# Editing a minibinder against Selenoprotein O

The target is Selenoprotein O from Alphaproteobacteria, possibly a single domain of it.

Target sequence: MSTAEPQTIHTQLGPAFYDVVTPARFPQYILRYRNQRAAEQIGLQDLSDEQFIDHFGRFMPLQGSLPEPLALRYHGHQFGTYNPELGDGRGFLFAQYKDQQTGHLLDLGTKGSGRTPYARTADGRLTLKGGVREVLATELLTALNVPTSQSFSLIETGEALERHDEPSPTRSSVLVRLLHSHIRIGSFQRLAYLGQADNLEKSCCATQCVITILN

Starting binder: MDEKFEELIEFLRSLEDDDDDDDDMDLEEFFEFLDGNGVFALVFKYVDEFWRSREDDGEVNEEDEEERLKQASRILRVKELFERLLEDIQ

The two are predicted to dock like this:
């Protein structure tokens, strides 16, 4: 806690790049996976399991980081047509921290944490099987020194889901990931500065390309 | 050979896609692909080849030997995690 360096960098982009969202609430919170290595990377290693669930299952804000979750907008094209409504359908940016070793900006992003304004048909949910699959894949890639996002936490929600392509009802989960912020602080400051002039929306292709490339 | 290993890497990387519409992969097919002894035997073979190549180049010092042991330990912990999470989702 005392060594952690929480950040609020994405708020500097301005509201053209995100919507404030409210996390889903769930019947239960069962900790299935906690990545202690990733927690140490951002100075959160001393959280109790109960505190871990409070922040990464119930999404209590982390002190000094983002006060509210942000659903990120993607300004870009779909089927050759510009679509300003592209964005995250079932996840948000929850918090940001500096890496304790490198000082780079890291993002805590979520999957299955609720619908966002961009969830036209998706229910904003992630199956437990889907969460387990991603945890295992990313942990194996990490152990092989292949660049990947890190699975930070997996919490089962106690909620039953209907899915047409698998036996239902099925269990659900919330996944939190730790990943490099692909937009550097200087890029954010430049985009926020340009957003004060209407030229940022005219350069939306450049913004889309940066976000796509960094992913 | 590394063709099967590269296929494994590309498969695992496809699971990082933030495009949310593809989370319905058959979990049994995924776990059969990662079946414990076969996949982990390939993984340990690749890791061993990597470290032997670095030893041949004279690039392994005491810190590198610690990393080699940590990597082997992490791979074993991923195997244990795989077994535990499979049990949890029963």
């Amino acid at each position: 806690m005392s060594t952690a360096e929480p950040q609020t960098i994405h708020t500097q982009l301005g509201p053209a790049f995100y919507d404030v969202v409210t996390p889903a609430r769930f019947p239960q919170y069962i900790l299935r996976y906690r990545n202690q290595r990733a927690a140490e990377q951002i100075g959160l290693q001393d959280l109790s399991d109960e505190q871990f669930i409070d922040h990464f299952g119930r999404f209590m804000p982390l002190q000094g980081s983002l006060p509210e979750p942000l659903a990120l907008r993607y300004h870009g094209h779909q089927f050759g047509t510009y679509n300003p409504e592209l964005g995250d359908g079932r996840g948000f940016l929850f918090a940001q921290y500096k890496d304790q070793q490198t000082g780079h900006l890291l993002d805590l992003g979520t999957k299955g944490s609720g619908r966002t304004p961009y969830a036209r048909t998706a229910d904003g949910r992630l199956t437990l099987k889907g969460g387990v699959r991603e945890v295992l894949a990313t942990e194996l890639l990490t152990a092989l020194n292949v660049p990947t996002s890190q699975s930070f936490s997996l919490i089962e929600t106690g909620e039953a889901l209907e899915r047409h392509d698998e036996p239902s009802p099925t269990r659900s989960s919330v996944l939190v990931r730790l990943l490099h912020s692909h937009i550097r602080i200087g890029s954010f400051q430049r985009l926020a500065y340009l957003g004060q002039a209407d030229n940022l929306e005219k350069s939306c292709c450049a913004t889309q390309c940066v976000i796509t490339i960094l992913n | 050979m590394d063709e099967k290993f590269e296929e494994l890497i590309e498969f695992l990387r496809s699971l990082e896609d933030d495009d949310d519409d593809d989370d319905d992969m058959d979990l049994e097919e995924f776990f059969e692909f990662l079946d414990g002894n076969g996949v982990f035997a390939l993984v340990f073979k690749y890791v061993d080849e990597f470290w032997r190549s670095r030893e041949d180049d004279g690039e392994v010092n005491e810190e590198d030997e610690e990393e080699r042991l940590k990597q082997a330990s992490r791979i074993l912990r991923v195997k244990e995690l795989f077994e535990r999470l499979l049990e949890d989702i029963q």

All structures and outcomes here are computed predictions, untested by experiment.

## Mutant 1

Problem: Binder Asp20 makes a backbone hydrogen bond with target Arg90, while Arg74 rests on target Ala143 near the like-charged Arg37. What is the predicted binding outcome of Asp20Tyr+Arg74Trp?

Solution: No meaningful shift, so the starting binder remains the reference, the best design so far. Tyr20 meets target Arg133, and Trp74 lies against Arg37 and Thr142 and hydrogen-bonds to Glu139. Contacts lost elsewhere may offset these gains.

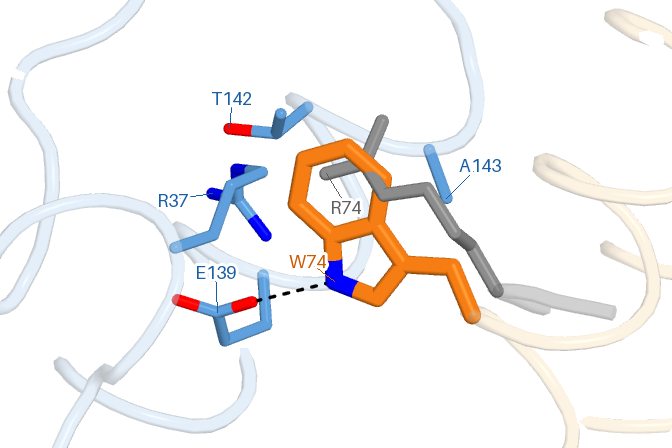
Arg74Trp near Arg37, Glu139, Thr142 and Ala143, with the old side chain gray, the new orange and target residues blue. Here and below, any dashes link polar atoms that lie close in one sampled model; the text follows the consensus of the predictions, so the two can differ.

## Mutant 2

Problem: Binder Asp24 sits near target Asp165; Ile89 contacts target Leu128 and makes a backbone hydrogen bond with Arg171. How does Asp24Gly+Ile89Leu affect binding?

Solution: Favourably, by prediction, and this becomes the reference. Both new residues only graze the target, but binder Asp19 gains a salt bridge with target Arg90. Removing repulsion between the aspartates plausibly helps, though neither edit is tested alone.

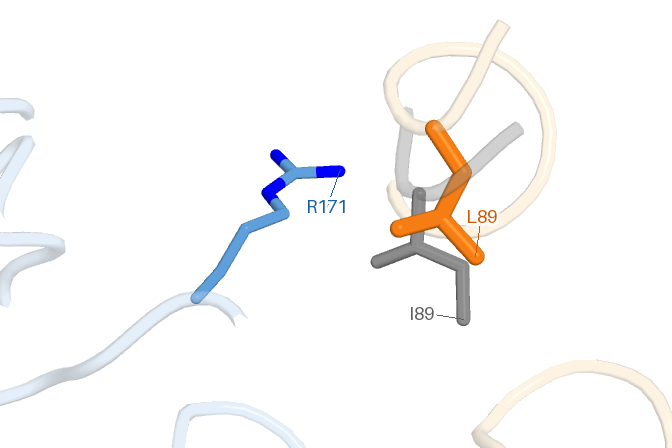
Ile89Leu near target Arg171, with the old binder overlaid on the new pose.

## Mutant 3

Problem: Binder Leu12 nestles against target Ala137, Leu140 and Leu141, and Met25's backbone hydrogen-bonds to target Lys129. Is Leu12Val+Met25Glu a stronger or weaker candidate?

Solution: Weaker, the prediction suggests. Val12 no longer reaches target Leu140, Glu25 has no lasting contact, and the binder shifts position. Poorer hydrophobic filling or a disturbed loop could be responsible.

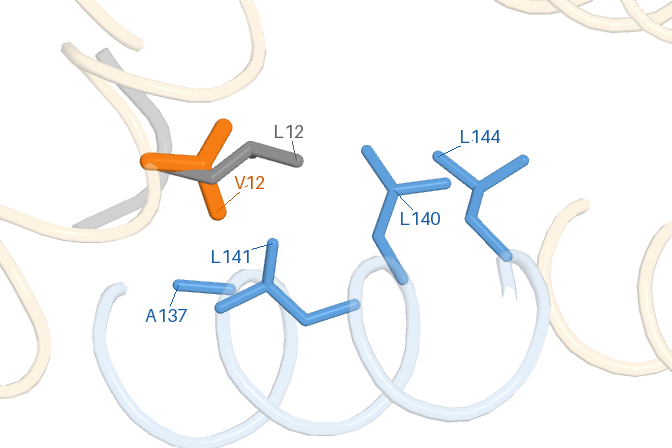
Leu12Val beside target Ala137, Leu140, Leu141 and Leu144.

## Mutant 4

Problem: Binder Asp23 forms salt bridges with target Lys129 and Arg133, while Arg74 now only brushes target Thr142 and Ala143. Would you expect Asp23Phe+Arg74Gln to loosen the hold?

Solution: Yes, it is predicted to loosen. Gln74 hydrogen-bonds to target Tyr33, Arg37 and Glu139, but Phe23 finds no stable partner. The lost charge pairing probably outweighs those new bonds.

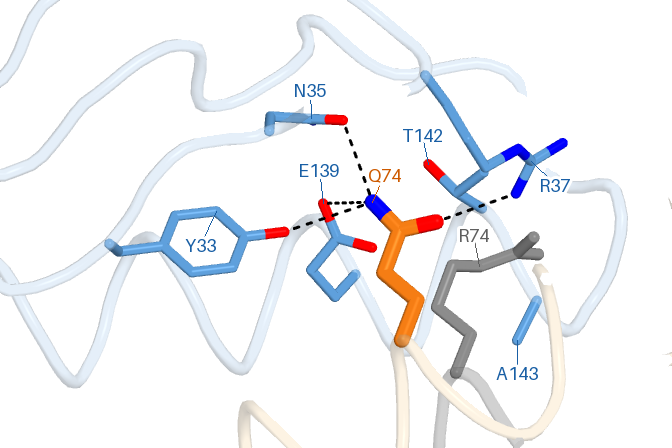
Arg74Gln near target Tyr33, Arg37 and Glu139.

## Mutant 5

Problem: Binder Ile9 touches target Leu141 and Val146; Arg13 touches Leu141 and hydrogen-bonds to the target's Pro147 backbone. Would Ile9Val+Arg13Leu lose grip?

Solution: No, its modelled grip stays about the same, and the reference stands. Val9 keeps target Val146 and Leu13 covers Leu141, so hydrophobic coverage seems sufficient without the hydrogen bond.

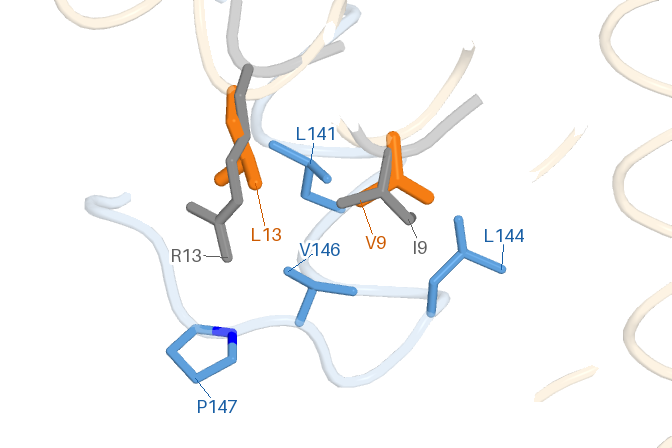
Ile9Val+Arg13Leu beside target Leu141, Leu144, Val146 and Pro147.

## Mutant 6

Problem: Binder Val43, in the third helix, leans on target Leu140. True or false: Val43Ser and the reference bind about equally?

Solution: False; the mutant is predicted to bind better and becomes the reference. Ser43 only skims target Leu140 and Leu144, while binder Leu85 regains contact with target Leu136. A smaller side chain may let the helices settle, but the contacts offer no clear explanation.

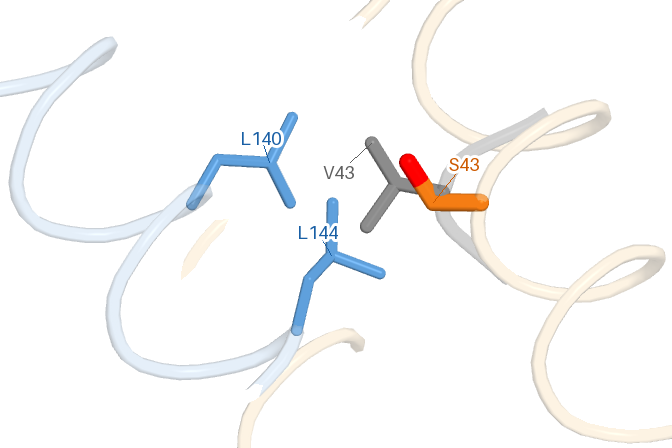
Val43Ser near target Leu140 and Leu144.

## Mutant 7

Problem: In the binder's loop, Met25 bonds through its backbone to target Lys129, and Asp26 rests against target Pro167. What is the outcome of Met25Gln+Asp26Tyr?

Solution: A reduction in predicted binding. Both new residues make only glancing contact, and binder Asp23 loses its salt bridge to target Lys129. The original pair may keep the loop aligned.

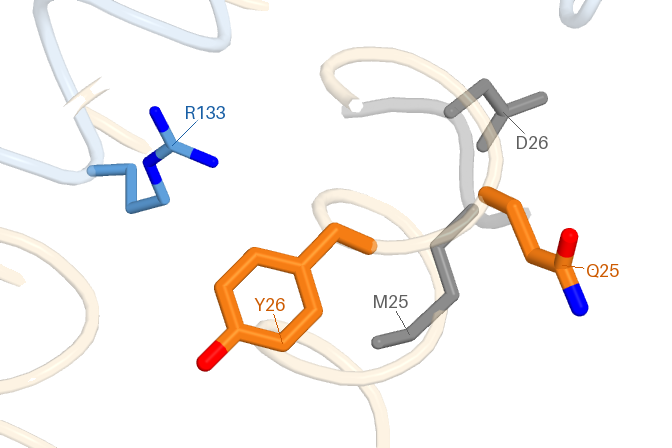
Met25Gln+Asp26Tyr near target Arg133, with the old binder overlaid on the new pose.

## Mutant 8

Problem: Binder Leu27 fits against target Leu128, Lys129 and Val132, and Leu81 against target Tyr33 and Leu136. Characterise the effect of Leu27Gln+Leu81Ile.

Solution: Strongly unfavourable: predicted binding suffers greatly. Gln27 merely grazes target Lys129, and Ile81 keeps only Tyr33. Polar glutamine likely suits this greasy patch poorly, though losing contact with Leu136 may also contribute.

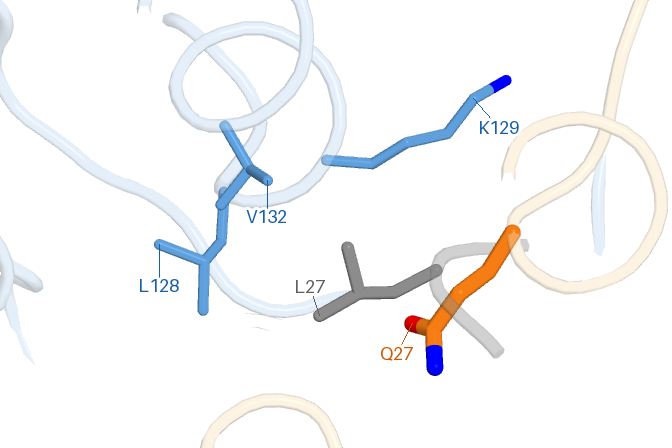
Leu27Gln beside target Leu128, Lys129 and Val132.

## Mutant 9

Problem: Binder Met25 holds target Lys129 by a backbone hydrogen bond. Is Met25Trp a stronger or weaker candidate?

Solution: Weaker, it seems from the prediction. The bond survives, but binder Asp26 and Phe30 lose contact with target Pro167 and Lys129, respectively. Every mutant replacing Met25 fares worse, suggesting that methionine helps shape the loop.

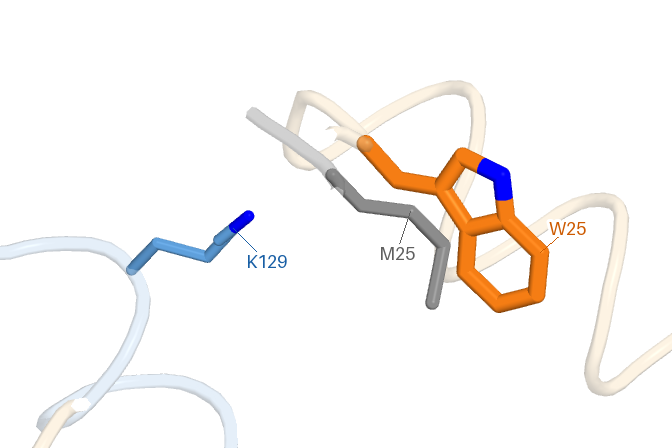
Met25Trp beside target Lys129.

## Mutant 10

Problem: Binder Ile9 contacts target Leu141 and Val146, while Phe30 lies along target Lys129 and Arg133. Would you expect Ile9Leu+Phe30Leu to loosen the hold?

Solution: Yes, the computed hold loosens. Leu9 keeps only target Val146, and Leu30 only Arg133. Val9 lost the same contact without evident cost, albeit with Leu13 alongside, so losing the broad aromatic ring is the likelier cause.

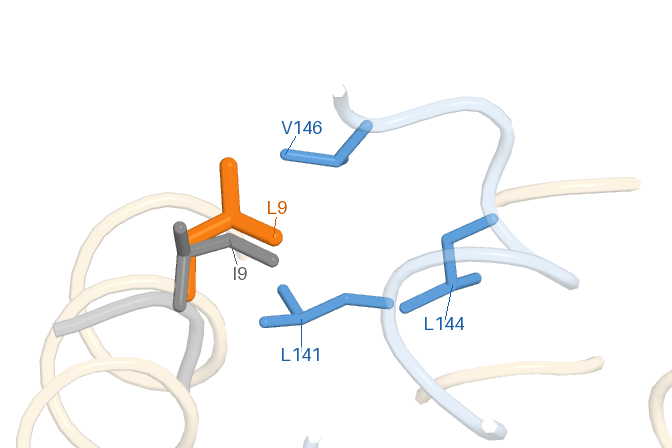
Ile9Leu near target Leu141, Leu144 and Val146.

## Mutant 11

Problem: Binder Asp21 forms a salt bridge with target Arg133; Leu89 now touches target Arg32 and Leu128 and makes a backbone hydrogen bond with Arg171. Would Asp21Trp+Leu89Glu lose grip?

Solution: No, its predicted grip is much the same, and the reference stands. Trp21 lies against target Arg133, and Glu89 forms a salt bridge with Arg171. Charge pairing and packing trade places and may balance.

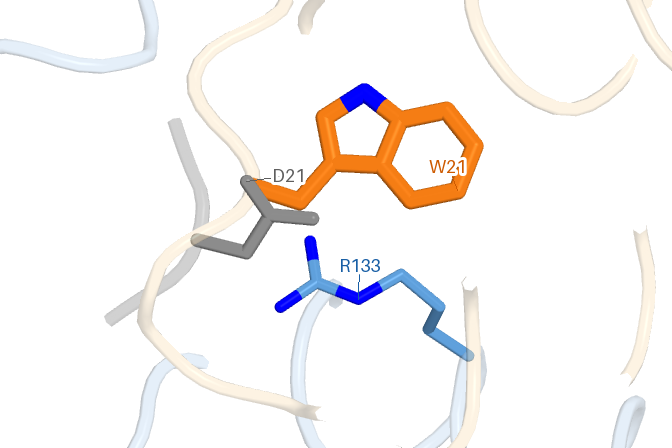
Asp21Trp beside target Arg133.

## Mutant 12

Problem: Binder Leu42, in the third helix, has no persistent target contact. True or false: Leu42Ile and the reference bind about equally?

Solution: True, by prediction, so the reference is kept. Ile42 also stays clear of the target, which probably explains why this conservative swap matters little.

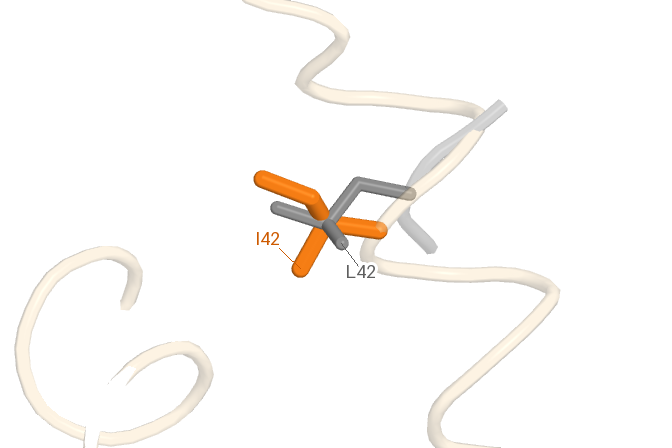
Leu42Ile, with no target residue close enough to draw.

## Mutant 13

Problem: Binder Asp26 touches target Pro167, and Gln71 hydrogen-bonds to the target's Ala143 backbone. What is the outcome of Asp26Ser+Gln71Thr?

Solution: A predicted reduction in binding. Both replacements make only faint contact, although binder Arg74 picks up a bond to target Ala143. The shorter side chains may lack the necessary reach.

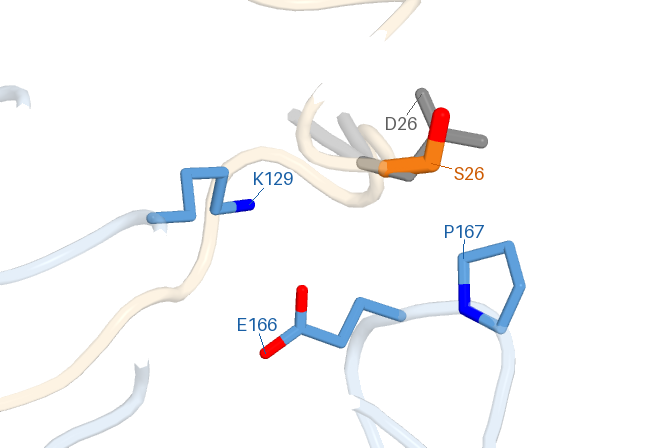
Asp26Ser near target Lys129, Glu166 and Pro167.

## Mutant 14

Problem: Binder Leu85, in the last helix, sits against target Leu136. Characterise the effect of Leu85Phe.

Solution: Neutral: predicted binding is essentially unaltered, and the edit is dropped. Phe85 additionally reaches target Arg32, Val132 and Val135. There is apparently room for a ring, but the extra contact brings no clear benefit.

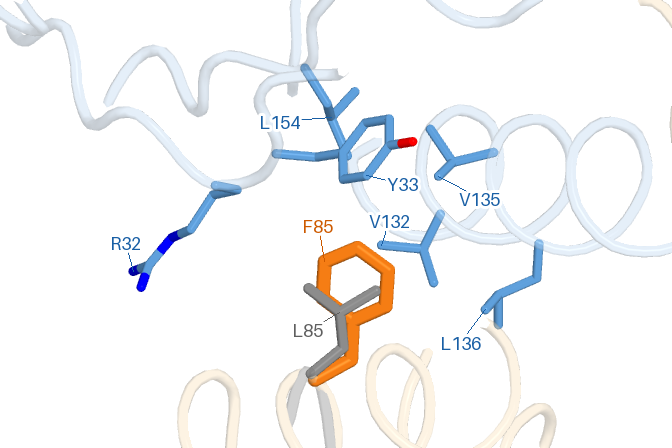
Leu85Phe among target Arg32, Val132, Val135 and Leu136.

## Mutant 15

Problem: Binder Glu16 touches target Thr138 and hydrogen-bonds to Lys111, Thr148 and Ser149; Asp20 now forms salt bridges with target Arg90 and Arg163. Is Glu16Asn+Asp20Asn stronger or weaker?

Solution: Neither; it is predicted to be equivalent, and the reference stays. Asn16 retains only light contacts, and Asn20's backbone bonds to target Arg133. Binder Asp21 takes over the bridge to target Arg90, so neighbouring acids may substitute for each other.

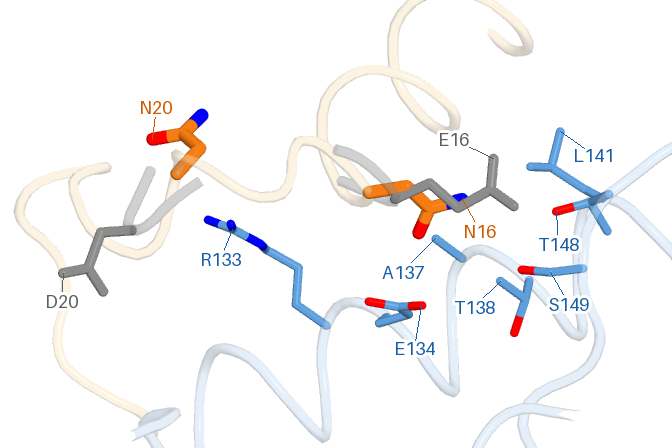
Glu16Asn+Asp20Asn near target Arg133, Thr138, Thr148 and Ser149.

## Mutant 16

Problem: Binder Leu34, in the second helix, scarcely reaches target Leu136, and Leu42 has no regular target contact. Would you expect Leu34Phe+Leu42Ile to loosen the hold?

Solution: No, it is predicted to tighten it, and this becomes the reference. Phe34 settles against target Leu136, and binder Val39 gains contact with target Leu140. Ile42 remains away from the target and was neutral alone, so the larger ring filling a gap is the likely cause.

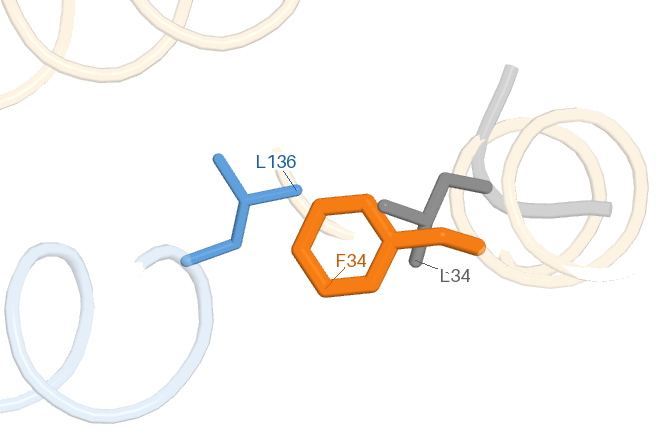
Leu34Phe beside target Leu136.

## Mutant 17

Problem: Binder Ala41, in the third helix, makes no sustained target contact. Would Ala41Ser lose grip?

Solution: No, its predicted grip stays about the same, and the reference stands. Ser41 likewise lacks a target partner, so its hydroxyl probably has little to offer.

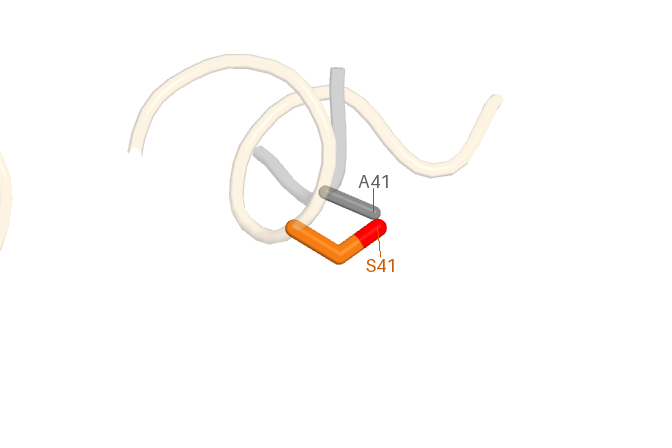
Ala41Ser, with no target residue near enough to draw.

## The final design and what the target wants

The best design is mutant 16, carrying Asp24Gly+Leu34Phe+Leu42Ile+Val43Ser+Ile89Leu. It is predicted to bind far better than the starting binder, with a confidently modelled interface.

Final binder: MDEKFEELIEFLRSLEDDDDDDDGMDLEEFFEFFDGNGVFAISFKYVDEFWRSREDDGEVNEEDEEERLKQASRILRVKELFERLLEDLQ

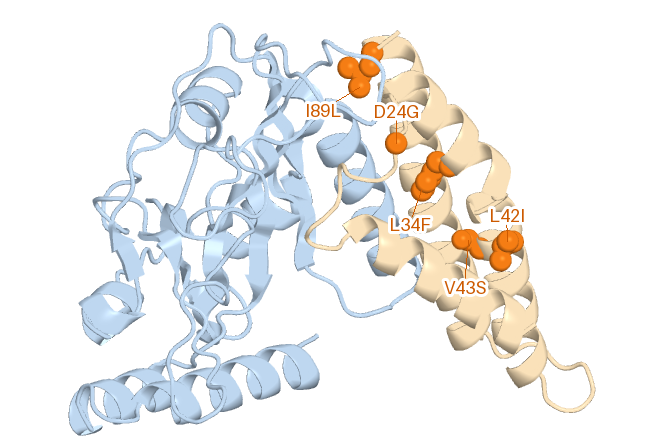
The final complex, with the target pale blue, the binder pale orange and side chains that differ from the start as orange spheres.

The predictions favor hydrophobic coverage of the target helix from Leu128 to Leu144. Binder Leu27 covers target Leu128 and Val132; Phe34, Leu81, Phe82 and Leu85 surround Leu136; and Leu12, Val39, Phe40 and Val78 meet Leu140. Aromatic rings appear useful at binder positions 30 and 34, while position 43 does better with serine than valine.

In the binder's loop, they favor an acid at 23 facing target Lys129 and Arg133, methionine at 25, aspartate at 26, and no acid at 24 beside target Asp165. Binder Gln71 supplies a hydrogen bond at the far end of the target helix. Positions 16, 20, 21, 41, 42 and 85 tolerate the changes tried.

The predictions argue against replacing Met25 and, less certainly because those edits came in pairs, against a polar residue at 27, removing the charge at 23, or shortening the side chains at 12, 30 and 71.